# Substitutions in a nanobody designed against a Paenibacillus sugar epimerase

The target is a nucleoside-diphosphate sugar epimerase from an unclassified Paenibacillus, and the sequence used here may represent a single domain. The binder is a nanobody (VHH) of 118 residues.

Target sequence: MQDILRKYDEAIQEENILHQKISVCTDFINVILDYISNKADSIHMLTAEDIVTAVHTIGQDLDTELLHLRLEKGILENKIKGLKSRDEGE

Starting nanobody: QVQLQESGGGLVQAGGSLRLSCAGSGRISDFKAIAWFRQAPGKEREFVSSINLVIGLTVYRDSVKGRFTIARDNAANAVYLQMNSLKPEDTAVYYCAARALSSGLDYWGQGTQVTVSS

Predicted starting complex, target first:
């Protein structure tokens, strides 16, 4: 019980940190796209395309990590539910 | 080795249309982006349009917005540039270029001539 609850609390904290990391990627993508749209005639476009793709890839990897963490949370929640149901038995 | 080939250039009257195609020896999904550049005699090569093949972003130089459209054609394994409402100032050699997904190298085509007569 205590070990499961601690793992669940750690997963919640990790999820909050992942959301913050993903938010940075989303914000940077929007800034970079605005920059490219306004500067297309004066910058090396293939390099600009490479940079925006790199930030996008970082965000996709974090989304994948978040998906895995949500699965882990669901497994822990089901274990906690099972233990609570047993304690409520009549 | 990756090689890019442009096609679809030619002579057209002002107000007319041409469709350029960029294809390579490999799959276009192997690139991060494909872009069109043009160079008129005595002038520097300039950006025309680009498509990011990972994100789907399209970008156009201001002077061609609303007249030119860049798109991928998965069936033909190519990227095309549809050029409408052509003007004599669009006369140039048009090049396609690509940034590889797995490297920082750029690949360039040989160019195709577009001539717009008044």
């Amino acid at each position: 019980m205590q070990d499961i609850l601690r793992k669940y609390d750690e997963a919640i904290q990790e999820e909050n940190i992942l959301h913050q990391k993903i938010s940075v990627c989303t914000d940077f993508i929007n800034v970079i796209l605005d920059y490219i749209s306004n500067k297309a005639d004066s910058i090396h476009m293939l390099t600009a395309e490479d940079i925006v793709t790199a930030v996008h890839t970082i965000g996709q990897d974090l989304d994948t990590e978040l998906l895995h963490l949500r699965l882990e949370k669901g497994i822990l929640e089901n274990k906690i539910k099972g233990l609570k149901s047993r304690d409520e038995g009549e | 080795q990756v090689q890019l080939q442009e096609s679809g250039g030619g002579l057209v009257q002002a107000g007319g249309s041409l469709r350029l195609s960029c294809a390579g020896s490999g799959r276009i999904s192997d690139f991060k982006a494909i872009a069109w550049f043009r160079q008129a005699p005595g002038k520097e090569r300039e950006f025309v349009s680009s498509i990011n093949l990972v994100i789907g972003l399209t970008v156009y130089r201001d002077s061609v917005k609303g007249r030119f459209t860049i798109a991928r054609d998965n069936a033909a394994n190519a990227v095309y540039l549809q050029m409408n409402s052509l003007k004599p100032e669009d006369t140039a050699v048009y090049y396609c270029a690509a940034r590889a997904l797995s490297s920082g190298l750029d690949y360039w085509g040989q160019g195709t001539q577009v001539t717009v007569s008044s």

Residues are numbered sequentially along each chain, without an antibody numbering scheme. All structures and effects on binding described here are inferred by computation, not observed in experiments.

The site is mostly helical. The target presents nonpolar side chains at L33, I36, M45, L46 and V52, alongside the acidic pair E49 and D50 and the polar T47, T53 and H56. Its loop residues A40, D41 and H44 complete the surface. The starting nanobody meets the site with its three complementarity-determining regions (CDRs) and some framework residues. Each mutant is made from, and compared with, the best design so far, called the reference.

1. The substitution S50N, in CDR2, is predicted to impair binding. In the reference, the serine hydroxyl forms a hydrogen bond with target E49, whereas the mutant cannot be placed on the target with confidence. Asparagine can also donate hydrogen bonds, but its larger amide may not suit the geometry here. The starting design remains the reference.

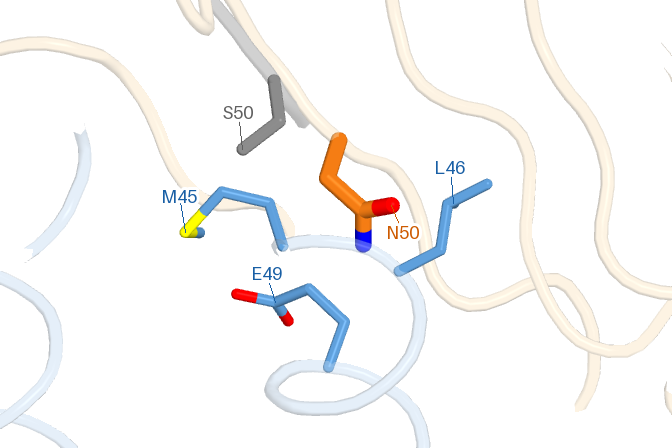
The S50N substitution, with the old side chain in gray, the new one in orange, and target M45, L46 and E49 in blue. Dashes in these pictures mark polar contacts in a single prediction; the discussion ignores those that don't recur across predictions.

2. With V59T in CDR2, predicted affinity falls. Valine rests against target I36 and M45, and the threonine mutant has no reliable bound model. The two side chains are nearly the same shape, so the likely cost lies in exchanging a methyl group for a hydroxyl next to nonpolar partners. Valine is kept.

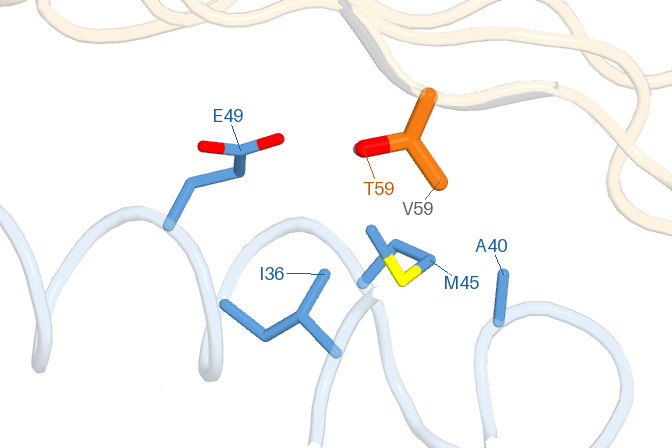
V59T laid onto the reference pose, with target I36, A40, M45 and E49.

3. The CDR2 double mutant V54F and I55F ranks worse. In the reference, binder V54 touches target T53, and binder I55 lies against target V52 and H56. No dependable complex emerges with the phenylalanines. The rings preserve hydrophobicity but may be too bulky, although either one alone could be responsible. Neither is retained.

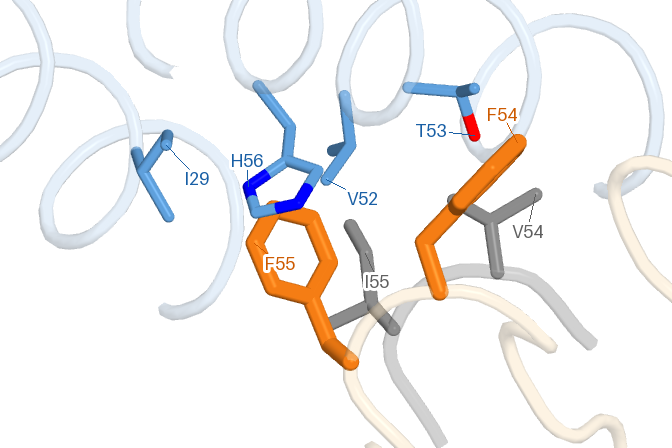
V54F and I55F with target I29, V52, T53 and H56.

4. Predicted affinity decreases sharply with N52K in CDR2. The asparagine makes hydrogen bonds to target E49, including its backbone, and to target T53. The mutant's position on the target is uncertain. Although lysine complements the charge of glutamate, its long chain probably cannot reproduce the bonds of a compact amide. Asparagine stays.

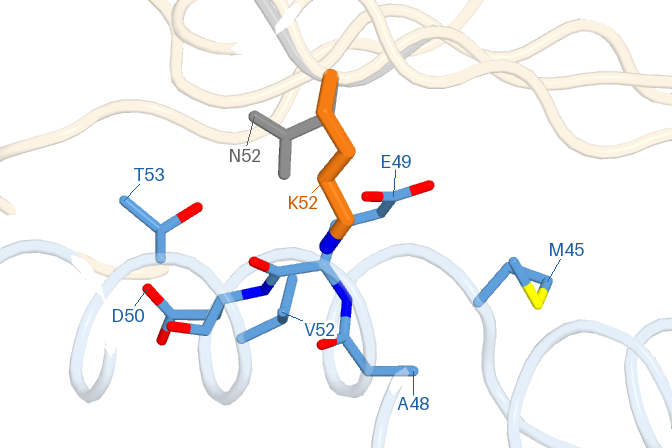
N52K superimposed on the reference pose, with target residues including E49, D50, V52 and T53.

5. K32R, in CDR1, leaves predicted affinity essentially unchanged. Lysine contacts target D50 and T53 and forms a salt bridge with the aspartate. Arginine preserves the interactions with target D50 but loses T53, and elsewhere binder I55 loses contact with target V52. One long, positive side chain appears to serve about as well as the other, and the reference stands.

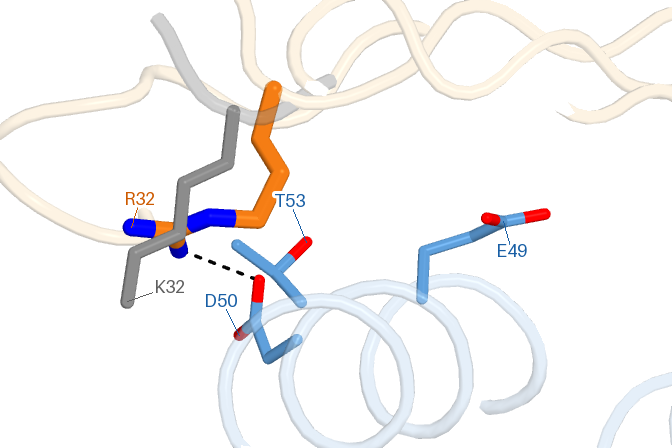
K32R beside target E49, D50 and T53.

6. At the same position, K32I is predicted to improve binding. Isoleucine keeps the contacts with target D50 and T53 while giving up the salt bridge. A surface salt bridge often contributes little, because both charges must shed water to form it, and a less flexible, nonpolar side chain may cover the same patch at lower cost. This mutant becomes the reference.

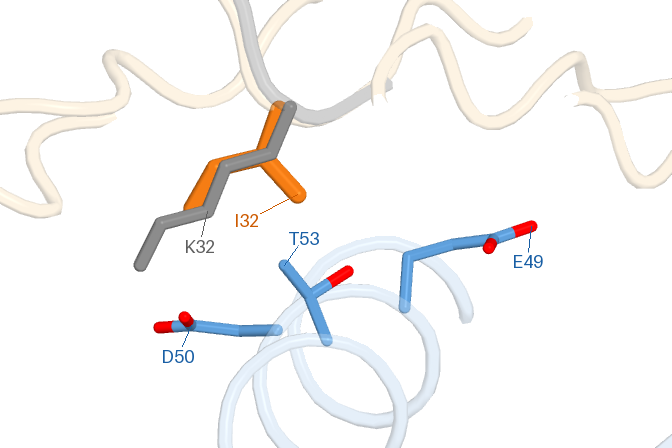
K32I beside target E49, D50 and T53.

7. The CDR3 mutant R99Y ranks far worse. Arginine lies along target L46, T47 and D50, with a hydrogen bond to the threonine and a salt bridge to the aspartate. With tyrosine, no convincing binding arrangement is found. A rigid, neutral ring presumably cannot supply the same combination of reach, charge and hydrogen bonding, and arginine is retained.

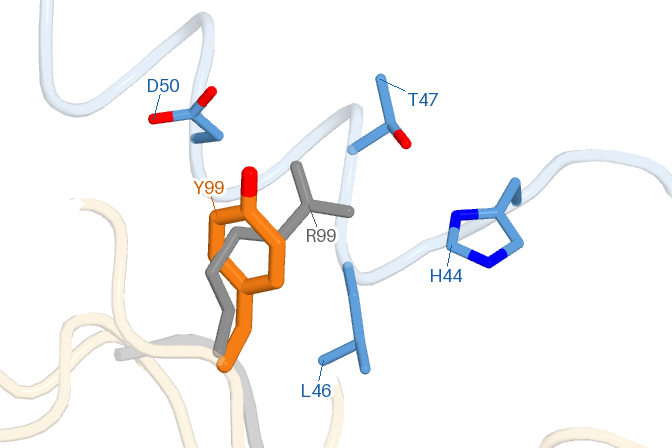
R99Y with target H44, L46, T47 and D50.

8. Predicted affinity falls with I32N in CDR1. Asparagine still touches target T53 and replaces isoleucine's packing against target D50 with a hydrogen bond. Meanwhile, binder D106 gains a hydrogen bond to target H44 and loses contact with target L46. New hydrogen bonds need not be a net gain, since they replace bonds to water, and nonpolar packing seems more useful at this position. Isoleucine stays.

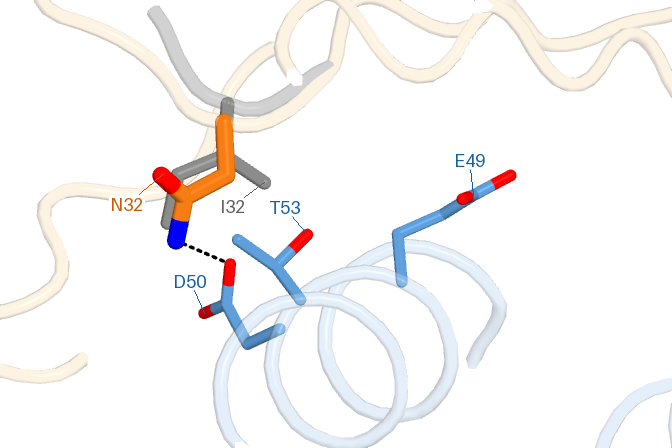
I32N with target E49, D50 and T53.

9. Together, N52G in CDR2 and D106A in CDR3 are predicted to impair binding severely. Glycine removes the amide that bonds to target E49 and T53, and alanine shortens a side chain that touches target L46. The resulting complex cannot be modelled reliably. Loss of the amide would fit the result for N52K, but the two substitutions are not tested separately. Both are discarded.

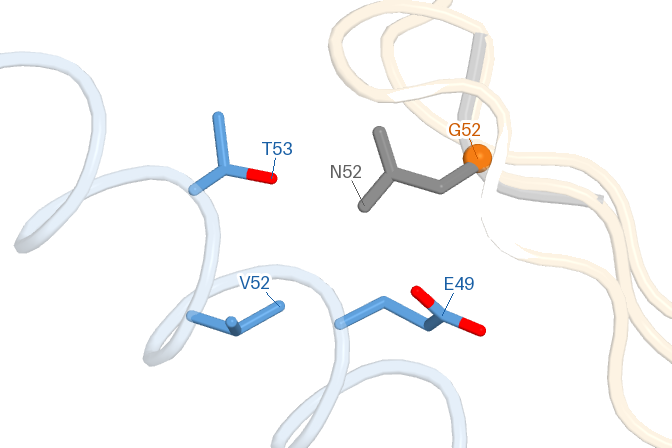
N52G laid onto the reference pose, with target E49, V52 and T53.

10. With L57N in CDR2, predicted affinity rises. Both leucine and asparagine touch target L33, so the contacts do not explain the gain. One possibility is that a smaller, polar side chain is more comfortable near the charged target E49. The reference now carries K32I and L57N.

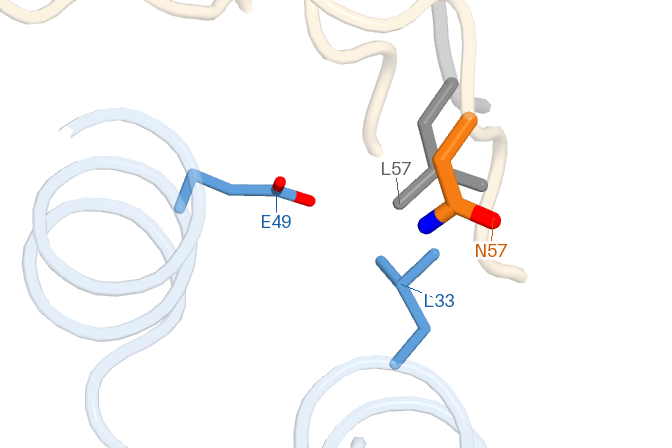
L57N with target L33 and E49.

11. Combining A33V in CDR1 with S50D in CDR2 increases predicted affinity. Valine keeps alanine's contact with target E49 and also reaches target L46. The new binder D50 lies against target E49, replacing serine's hydrogen bond with a close approach of two negative charges, which is ordinarily unfavorable. The added nonpolar contact may outweigh that repulsion, but neither substitution can be credited alone. Both enter the reference.

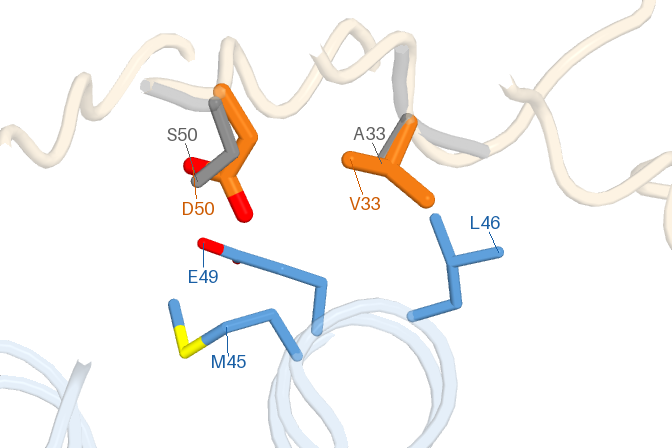
A33V and S50D with target M45, L46 and E49.

12. A97P, in CDR3, ranks worse. Alanine only grazes target L46, and proline makes fuller contact with it. However, binder I32 loses contact with target D50, binder V33 separates from target L46, and binder R99 loses its hydrogen bond to target T47. Proline restricts the backbone and may shift the surrounding loops, so that a local gain costs interactions elsewhere. Alanine is kept.

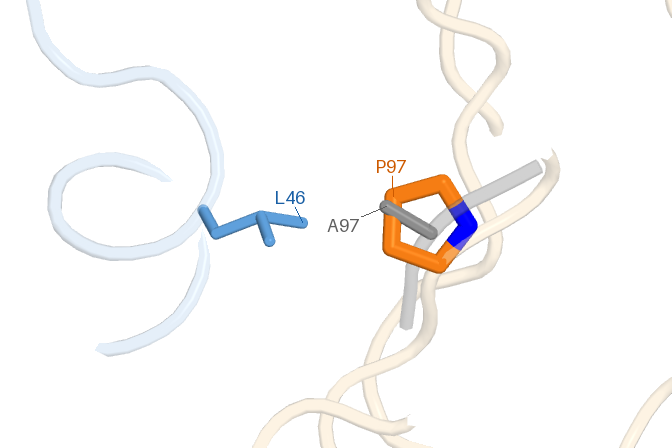
A97P next to target L46.

13. Predicted affinity falls steeply with R99L in CDR3, and the mutant has no well-defined placement on the target. Leucine could in principle pack against target L46, but it cannot form arginine's hydrogen bond to target T47 or its salt bridge to target D50. Taken with R99Y, this suggests that nonpolar bulk is not enough here. The reference is unchanged.

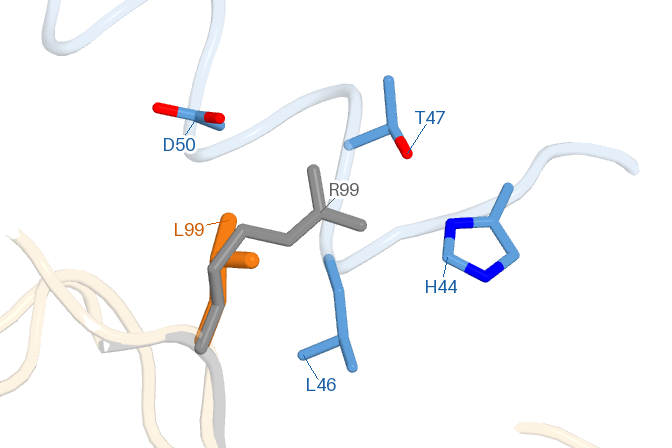
R99L superimposed on the reference pose, with target H44, L46, T47 and D50.

14. The CDR2 substitution I55S is predicted to impair binding greatly. Isoleucine spans target V52 and H56, whereas the serine mutant yields no trustworthy complex. A small hydroxyl-bearing side chain probably leaves this patch uncovered. The earlier phenylalanine pair is compatible with an upper limit on size as well, although it does not isolate this position. Isoleucine remains.

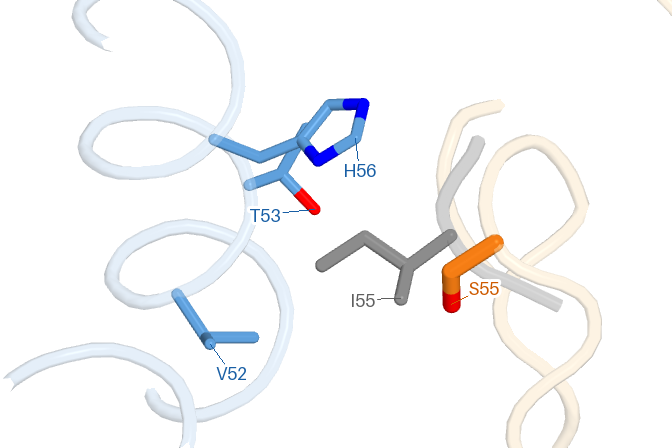
I55S laid onto the reference pose, with target V52, T53 and H56.

15. D50S and N57L restore two starting residues in CDR2, and predicted affinity decreases. Serine removes the like-charge pairing and regains its hydrogen bond to target E49. Leucine still touches target L33 but lacks the hydrogen bond to target E49 that binder N57 makes in the current reference. Losing that bond may explain the decrease, in keeping with the gain from L57N alone. Whether aspartate itself is preferable to serine remains unresolved, and the reference keeps its D50 and N57.

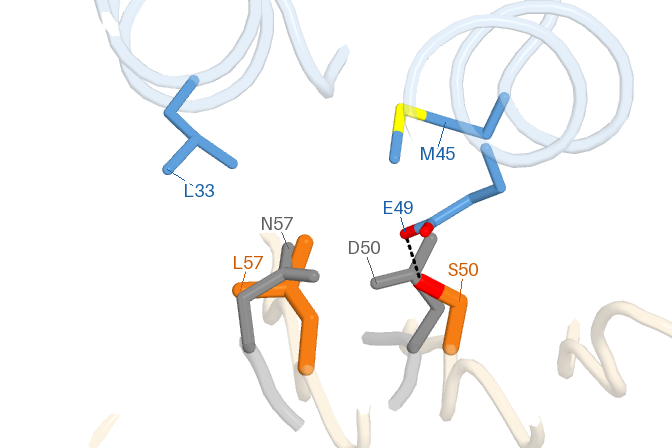
D50S and N57L with target L33, M45 and E49.

16. The mutant with D50Q in the binder's CDR2 ranks far worse. Glutamine removes the negative charge beside target E49, yet no bound orientation can be assigned with confidence. The longer side chain may crowd the interface. Size cannot be the whole explanation, since asparagine, which is close to aspartate in size, also ranks worse in the starting background. Aspartate is retained.

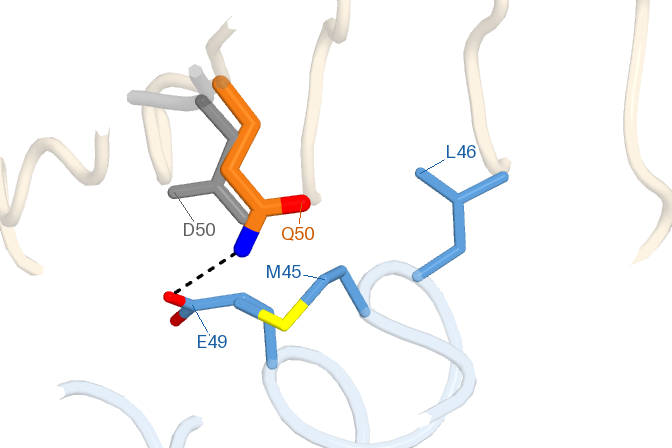
Binder D50Q with target M45, L46 and E49.

The best design overall is mutant 11, which carries K32I, A33V, S50D and L57N. It ranks far better than the starting nanobody, and its interface is predicted with moderate confidence.

Final nanobody: QVQLQESGGGLVQAGGSLRLSCAGSGRISDFIVIAWFRQAPGKEREFVSDINLVIGNTVYRDSVKGRFTIARDNAANAVYLQMNSLKPEDTAVYYCAARALSSGLDYWGQGTQVTVSS

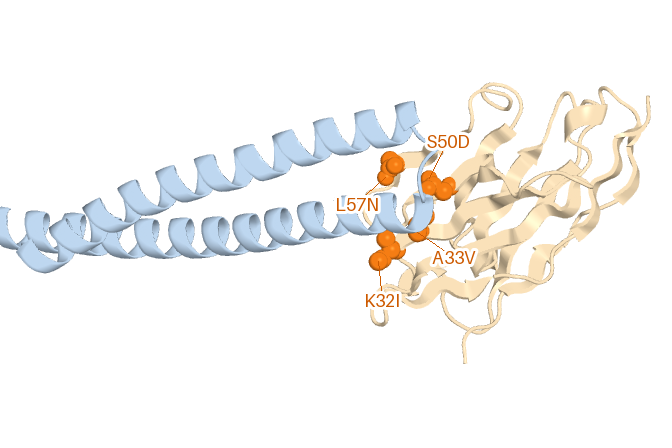
The whole final complex, with the target in pale blue, the binder in pale orange, and side chains that differ from the start as orange spheres.

Against this target, the predictions favor a few specific polar interactions supported by aliphatic packing. Binder R99 engages target L46, T47 and D50, and binder N52 bonds to target E49 and T53. Every mutant that replaces either residue ranks far worse. At binder position 57, asparagine is preferred to leucine, and in the final model it touches target L33 while also bonding to target E49.

For packing, the predictions favor branched, nonpolar binder residues: I55 against target V52 and H56, V59 against target I36 and M45, and I32 against target D50 and T53. A salt bridge to target D50 thus appears dispensable from binder position 32 but valuable from position 99. Binder V33 and D50 are favored as a pair, with their separate contributions unknown.

The binder changes that the predictions advise against are amides at position 50, small polar residues at 55 or 59, asparagine in place of isoleucine at 32, paired phenylalanines at 54 and 55, and proline at 97.